# Reading an antibody interface on a bacterial nucleotidyltransferase

A leucine on one helix of the target sits beneath a cluster of antibody side chains. Close by lie helical glycines, strand aromatics and a lysine-rich stretch. The target is a nucleotidyltransferase from unclassified Desulfobacteraceae, possibly just one domain of it, and the binder is an antibody Fv.

Target: MKRFLQKNREKILQLAYKHGASDVRVFDNPNPDHQNQIGFLVNLDQGRTLLDQGGLLMDLQELLNCEVYVFTEKGLKDDYRKRILKQAVVL

Starting binder: VH: QVQLQESGPGLVKPSETLSLTCTVSGGSISGGNYNWGWIRQPPGKGLEWIGSINPRGTTLYNPSLKSRVTISVDTSKNQFSLKMNSMTAADTAVYYCAREDEYYDDDDGLEYLGFFAYWGQGTLVTVSS VL: QSALTQPPSVSGAPGQRVAISCTGSSANIGFGMNVHWYQQLPRTAPKLLIYGDNKRPSGVPDRFSGSQSGTSASLVITGLQPEDEADYFCQSLDVRTNTQVFGTGTKVTVL

Computed backbone of the complex, before any changes:
């Protein structure tokens, strides 16, 4: 997982920049009922919307050829926020 | 207050393309952090999200419809549009346009996204030979 | 595409309490995604009733309330009124595609 992401780090950051996303962090298996997924936690620039978040998700799925999730801190709540923030590491 | 109004043909022949326009008044498409969506409802049935567009032209579509749907925005006319190819009888529905909102709650520090705060009145599109 | 599951109908007498369930999966409600609710009166467009699981827009009476737990959400109407006779839809986000999913709809009948 980590080596695969590091190999693609610059491309991932370029896609994030394209969609107005910054402060990219990663975490494994965002959905506990599913396996082999990659989660991304990002900060969206002012004026960006849920569609920019979804556009980044689609571009990252194409780049990485795996199931991808994209979240913001403000969009996470309850135990999911706590769990994801504890696990997430800077890309 | 923001108002939305659908316009377009009420009758479409099978295999042809539906083209609808939503005109926004009382507010600007480019003036905020809103998304603009199309939702349909077959007569007597439930709601189905078709897709949404933001003022920058970024789109997301319902995966089941993605191959035949295009949503576009014309900010100079304060309008956004739906094109849906290869129409069949199953596509007969009332088509709504709507504004998709977000809300940041200072009390809990959370952002609530993806709810449709304002809707047009809907336009019936019948697919019939 | 997976819709959120709702009972087709519920009914109650005026003044009674009715509850409408909305059942999703780990890819939406079960992942902690917010649930929104819409009221659709006969021959009208849907109207936002509840957003963010339990928040009421201005003008929505406090007899409407929402909650979420696990993979399910619930809309509760207390003090049922004749004008509450309508179709009700839940909605949430599918985290796998970042796309919108509506519930199957529930008709509330006031007896």
């Amino acid at each position: 997982m980590k080596r695969f992401l590091q190999k693609n780090r610059e491309k991932i950051l370029q896609l994030a920049y394209k969609h107005g996303a910054s402060d990219v962090r990663v975490f494994d298996n965002p959905n506990p009922d599913h396996q082999n997924q990659i989660g991304f936690l990002v900060n969206l620039d002012q004026g960006r919307t849920l569609l920019d978040q979804g556009g980044l998700l689609m571009d990252l799925q194409e780049l990485l050829n795996c199931e991808v999730y994209v979240f913001t801190e403000k969009g996470l709540k309850d135990d999911y926020r706590k769990r994801i923030l504890k696990q997430a590491v800077v890309l | 207050q923001v108002q939305l109004q659908e316009s377009g043909p009420g009758l479409v022949k099978p295999s042809e393309t539906l083209s609808l326009t939503c005109t926004v008044s009382g507010g600007s498409i480019s003036g905020g952090n809103y998304n603009w969506g199309w939702i349909r409802q077959p007569p007597g049935k439930g709601l189905e999200w078709i897709g949404s567009i933001n003022p920058r032209g970024t789109t997301l579509y319902n995966p089941s419809l993605k191959s035949r749907v295009t949503i576009s925005v014309d900010t100079s006319k304060n309008q956004f549009s739906l094109k849906m190819n290869s129409m069949t009888a199953a596509d007969t529905a009332v088509y709504y346009c709507a504004r998709e909102d977000e809300y940041y709650d200072d009390d809990d520090g959370l952002e609530y996204l993806g709810f449709f705060a304002y809707w047009g009145q809907g336009t019936l599109v019948t697919v019939s030979s | 595409q997976s819709a959120l599951t709702q009972p087709p109908s519920v009914s109650g007498a005026p003044g009674q309490r009715v509850a409408i369930s909305c059942t999703g999966s780990s890819a939406n409600i079960g992942f902690g995604m917010n649930v929104h609710w819409y009221q659709q009166l006969p021959r009208t467009a849907p109207k936002l009733l509840i957003y963010g699981d339990n928040k009421r827009p201005s003008g929505v009476p406090d007899r409407f309330s929402g909650s979420q737990s696990g993979t399910s959400a619930s809309l509760v109407i207390t003090g049922l009124q004749p004008e509450d006779e309508a179709d009700y839809f839940c909605q949430s986000l599918d985290v796998r595609t970042n796309t919108q999913v509506f519930g199957t709809g529930t008709k509330v009948t006031v007896l």

All structures and binding changes here come from computational prediction, not measurement. Binder residues are labelled heavy or light and numbered sequentially along each chain; unlabelled residues belong to the target. Each design is compared with the reference, the best binder so far.

## Design 1

Introduced into the starting reference, heavy N35->V, I53->S, T58->Y and L110->I produce a large predicted loss in binding. Valine still rests against T49 and L51 but cannot keep the asparagine's hydrogen bond to T49. The tyrosine leaves L51 for H19 and D52. Either change may weaken the hold on this helix, though neither is tested alone.

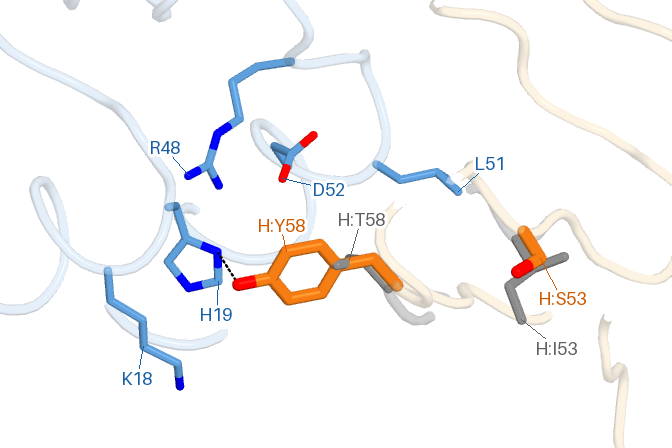
Heavy T58->Y and I53->S near H19, L51 and D52, with old side chains gray, new ones orange and target residues blue. The close-ups each come from a single predicted structure, whose polar contacts are dashed; the text follows the consensus of the predictions, so the two can differ.

## Design 2

Introducing heavy S52->D and Y104->F with light N98->E and Q100->G sharply lowers predicted affinity. No reliable pose emerges. Heavy S52 lies against L51, and light N98 against L50 and G54, so acids there plausibly bring charge into greasy surroundings.

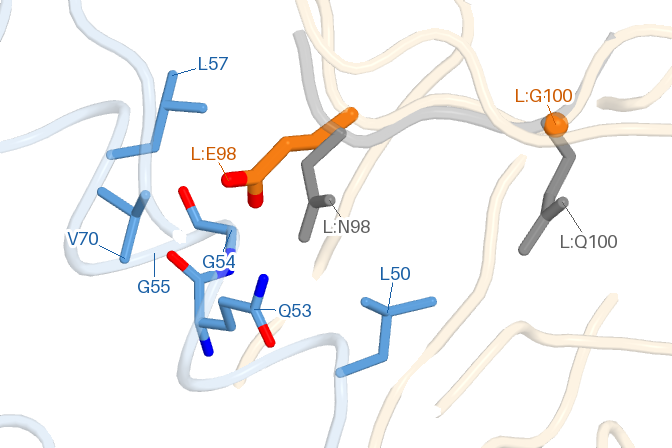
Light N98->E and Q100->G near L50 and G54, overlaid on the reference pose.

## Design 3

With heavy E100->I and G114->S plus light F31->P and G32->S, the interface is predicted to bind far worse. Its geometry becomes uncertain. The substitutions remove a ring from P30, N31 and F71, and replacing glycines and adding proline may also distort the loops.

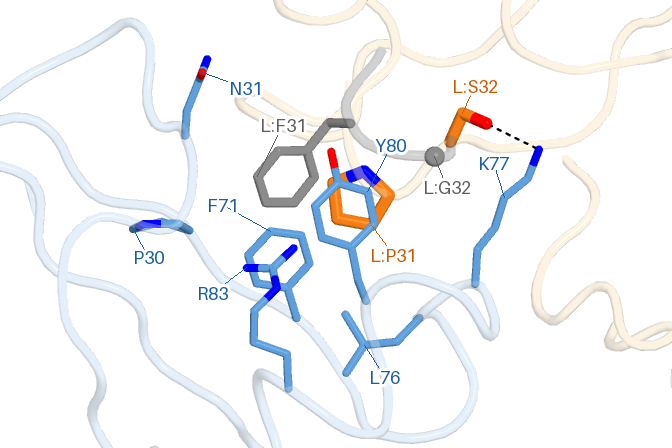
Light F31->P and G32->S near P30, F71 and Y80.

## Design 4

Heavy S52->R and I53->F with light S26->N and N34->Q are predicted to make a much poorer binder. The complex cannot be placed with confidence. Arginine may be too large for serine's spot against L51, and light S26's hydrogen bond to D33 is also at risk.

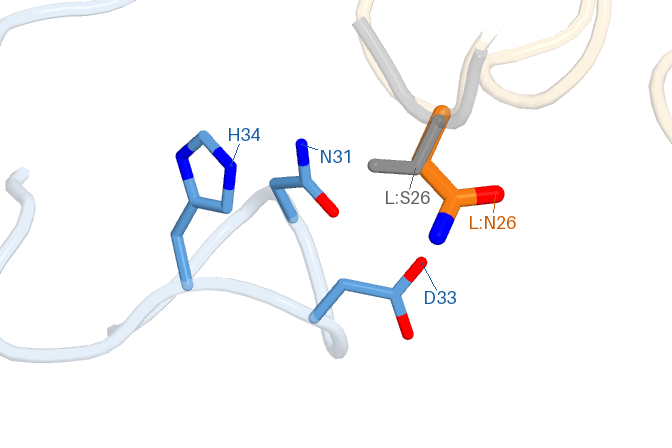
Light S26->N near D33 and H34, overlaid on the reference pose.

## Design 5

The variant with heavy L60->A and E111->L plus light N34->D and R96->K performs far below the reference in prediction. Alanine gives up leucine's packing on L51, G54 and M58, and heavy 111 loses its backbone hydrogen bond to K74. New salt bridges join light D34 to K77 and light K96 to E67, but those from heavy R56 to D52 and light D53 to K77 disappear. The new charge pairs apparently cannot repay these losses.

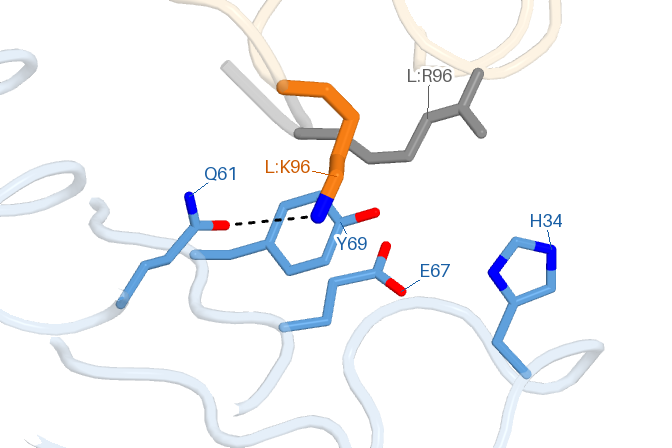
Light R96->K near H34, E67 and Y69.

## Design 6

Together, light G30->H, G32->N, N34->S and N98->R are a major predicted setback for binding. The new arginine hydrogen-bonds to the V70 backbone but abandons L50. Light N32 gains the K77 backbone, while light 30 loses its backbone bond to Y80 and light D53 its salt bridge to K77. The new polar contacts seem a poor trade.

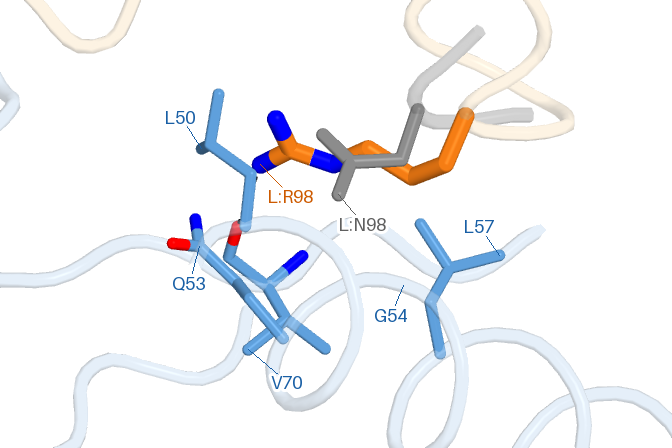
Light N98->R near L50, Q53, G54 and V70.

## Design 7

Heavy Y34->I and N54->L with light G30->V and D53->T produce a steep fall in computed binding. No dependable pose remains. Threonine cannot replace aspartate's charge pairing with K77, and valine may strain the backbone that bonds to Y80.

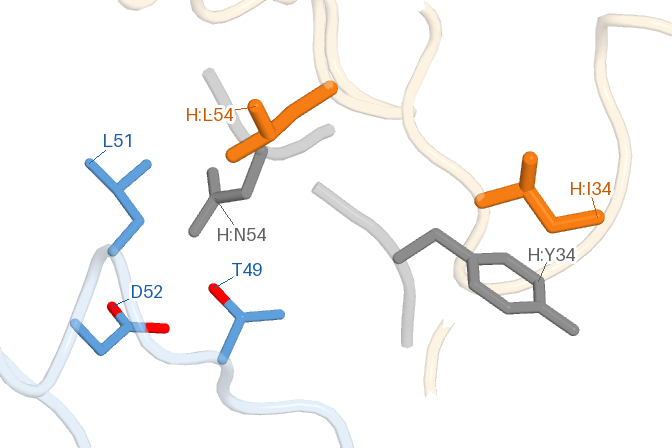
Heavy N54->L and Y34->I near T49, L51 and D52.

## Design 8

Introducing heavy L110->E and G114->N with light N34->R and R96->E greatly lowers expected affinity. The pose is unresolved, but charge repulsion offers a possible reason: light 34 turns positive near K77, and light 96 turns negative near E67.

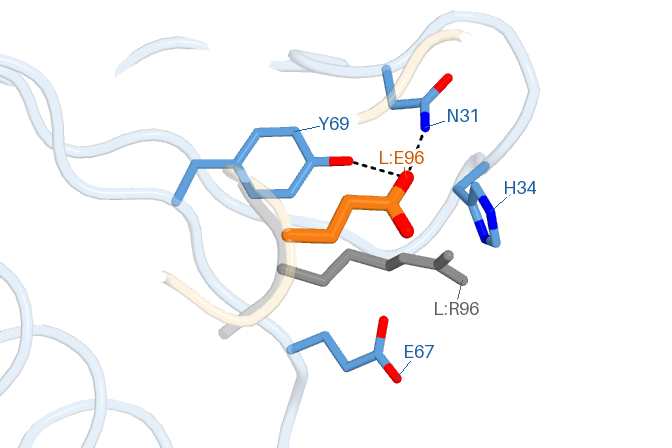
Light R96->E near H34, E67 and Y69.

## Design 9

For heavy L60->R alone, the modelled interface binds far worse. This single substitution is enough to leave no credible pose. Leucine covers L51, G54 and M58, a nonpolar patch that probably cannot accommodate a buried charge.

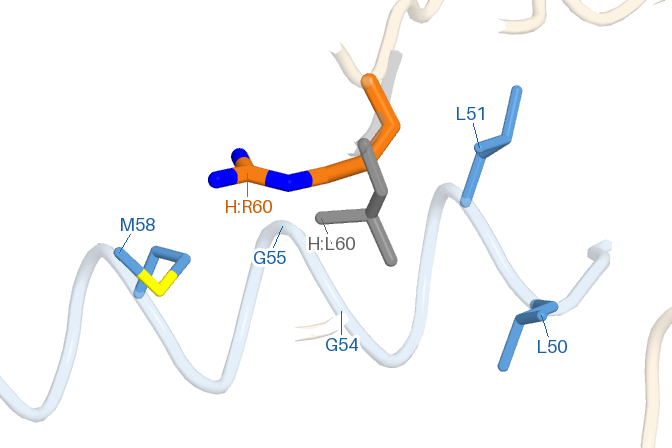
Heavy L60->R near L51, G54 and M58.

## Design 10

Light N98->F is predicted to make a better binder. Asparagine's hydrogen bond to the L50 backbone goes, but the ring keeps the packing on L50 and G54 and extends it to Q53 and L57. Glycine has no side chain, so G54 likely leaves a hollow on the helix that suits a flat ring. This design becomes the reference.

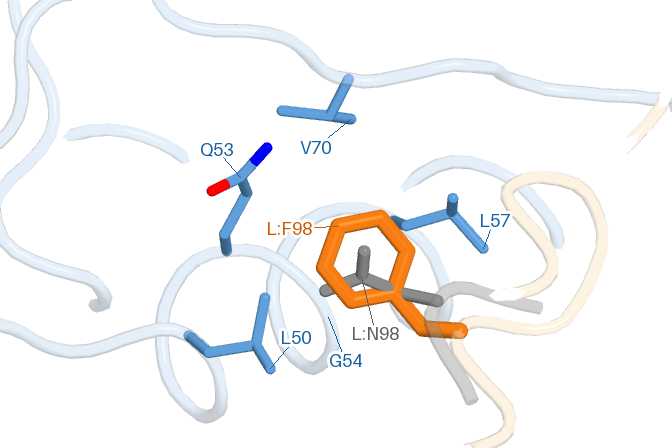
Light N98->F near L50, Q53, G54 and L57.

## Design 11

Heavy L110->S and L113->P with light F31->V and F98->W perform on par with the reference in prediction. Tryptophan covers the same residues as phenylalanine and bonds to the L50 backbone, while heavy S110 bonds to R81. Light 31 trades P30 and F71 for Y80, and light V95 also leaves F71. Gains and losses may cancel, and the reference stands.

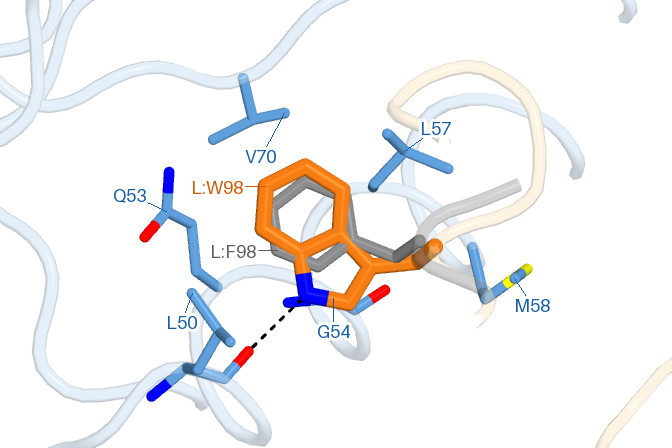
Light F98->W near L50, Q53, G54 and L57.

## Design 12

Heavy L60->F, G109->D and L110->H with light R96->K are a predicted improvement for binding. Phenylalanine covers L51 and G54 and reaches M58, which leucine misses in the current reference. Heavy 109 and 110 previously only graze the target. Now the aspartate forms salt bridges with K74 and R81, and the histidine bonds to the K74 and L76 backbones while lying against G75, L76 and K77. Light K96 retains the salt bridge to E67 but leaves Y69.

Matching an acid to this basic stretch is a plausible source of the gain, though no substitution is isolated. All four carry forward into the new reference.

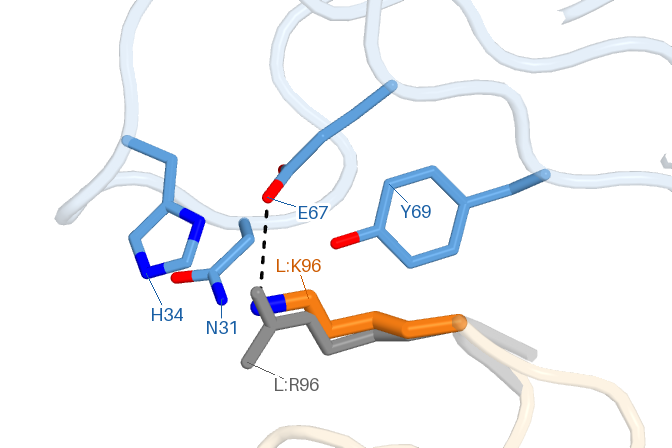
Light R96->K near H34, E67 and Y69.

## Design 13

Heavy N54->H, E111->L and L113->D with light F31->V produce a gain in predicted binding. The contacts do not explain it. Histidine loses asparagine's hydrogen bonds to T49 and D52, and valine keeps F71 but drops P30. Heavy D113 still touches L50, and heavy L111 preserves the backbone bond to K74, an interaction that needs no particular side chain. This design becomes the reference.

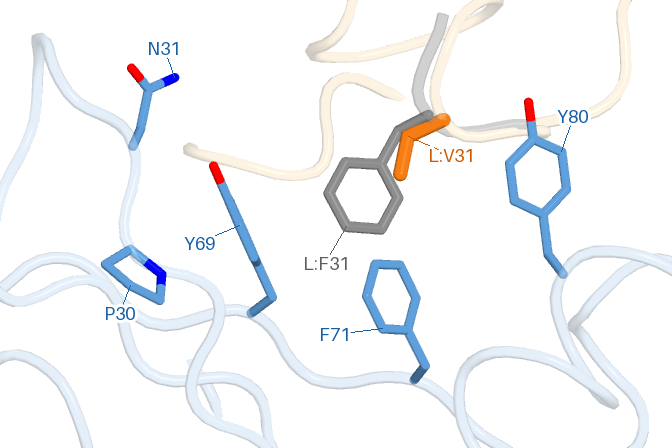
Light F31->V near P30, Y69 and F71.

## Design 14

Introducing heavy S52->T and L111->F with light N34->S and F98->L strongly lowers predicted affinity. The first three positions keep their contacts. Light L98 holds G54 and L57 but loses L50 and Q53, suggesting that leucine covers the hollow less well than a ring. Elsewhere, heavy H110 loses its bond to K74 and light V95 slips off F71.

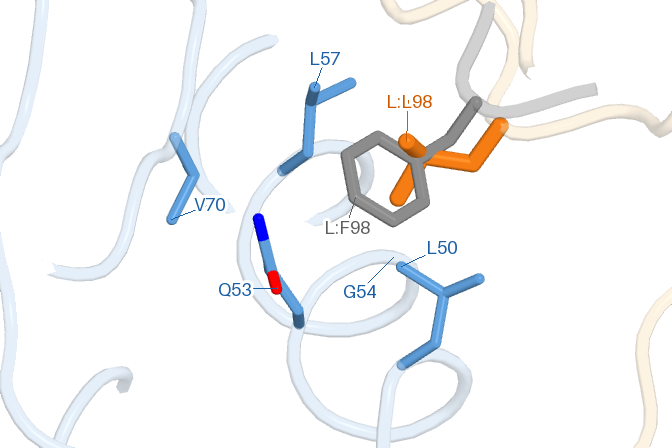
Light F98->L near L50, Q53, G54 and L57.

## Design 15

With heavy Y104->S and light G32->L, T97->L and F98->L, the interface is expected to bind far worse. No trustworthy pose is found. Rings are removed from both K74 and the G54 hollow, and either loss could contribute.

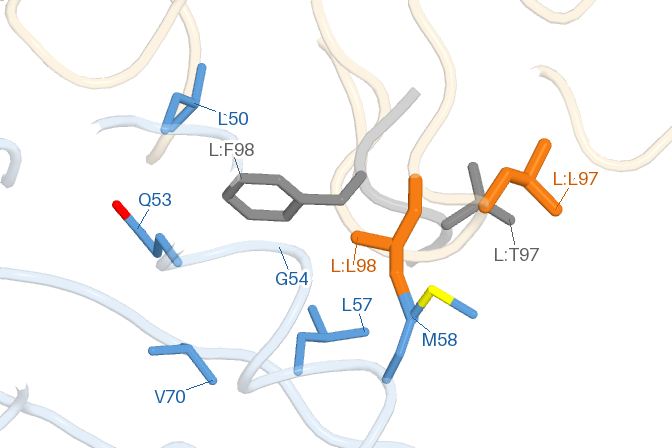
Light F98->L and T97->L near L50, G54 and L57.

## Design 16

Heavy N35->G and F60->Y with light G32->T and F98->R are predicted to leave a far poorer binder. Its placement is uncertain. Glycine removes the side chain that bonds to T49, while a hydroxyl and a charge arrive where phenylalanines cover the helix, all plausible costs.

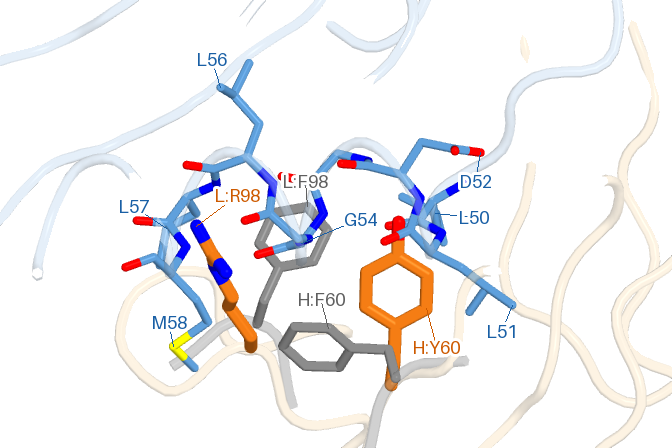
Light F98->R and heavy F60->Y near L51, G54, L57 and M58, overlaid on the reference pose.

## What the target asks of a binder

Design 13 is the best overall, with a confidently modelled interface and far better predicted binding than the start. It carries heavy N54->H, L60->F, G109->D, L110->H, E111->L and L113->D, plus light F31->V, R96->K and N98->F.

Final binder: VH: QVQLQESGPGLVKPSETLSLTCTVSGGSISGGNYNWGWIRQPPGKGLEWIGSIHPRGTTFYNPSLKSRVTISVDTSKNQFSLKMNSMTAADTAVYYCAREDEYYDDDDDHLYDGFFAYWGQGTLVTVSS VL: QSALTQPPSVSGAPGQRVAISCTGSSANIGVGMNVHWYQQLPRTAPKLLIYGDNKRPSGVPDRFSGSQSGTSASLVITGLQPEDEADYFCQSLDVKTFTQVFGTGTKVTVL

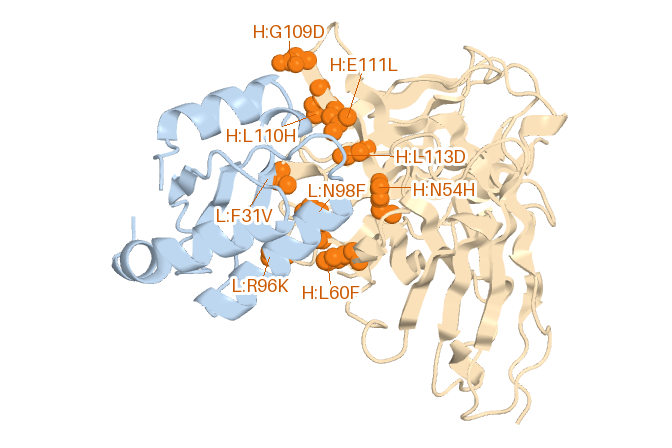
The final complex, with the target pale blue, the binder pale orange and side chains changed from the start as orange spheres.

The predictions favor nonpolar rings over the helix face from L50 to M58. The clearest evidence comes from single substitutions: phenylalanine helps at light 98, and arginine is very costly at heavy 60. The best design has phenylalanine at both, with heavy N35 bonding to T49 and the small heavy S52 and T58 against L51.

On the basic stretch from K74 to R81, they favor acids and backbone hydrogen bonds, supplied by heavy D109, H110 and L111 and by light G30 and D53, with heavy Y104 resting on K74. Light V31, M33 and V95 give F71 nonpolar cover. These preferences are less certain, because they rest on grouped substitutions and retained contacts.

The predictions argue against charge at heavy 52, heavy 60 or light 98, against smaller aliphatic side chains in the two ring positions, and against giving up the bonds to T49, K77 and Y80 for new polar contacts elsewhere.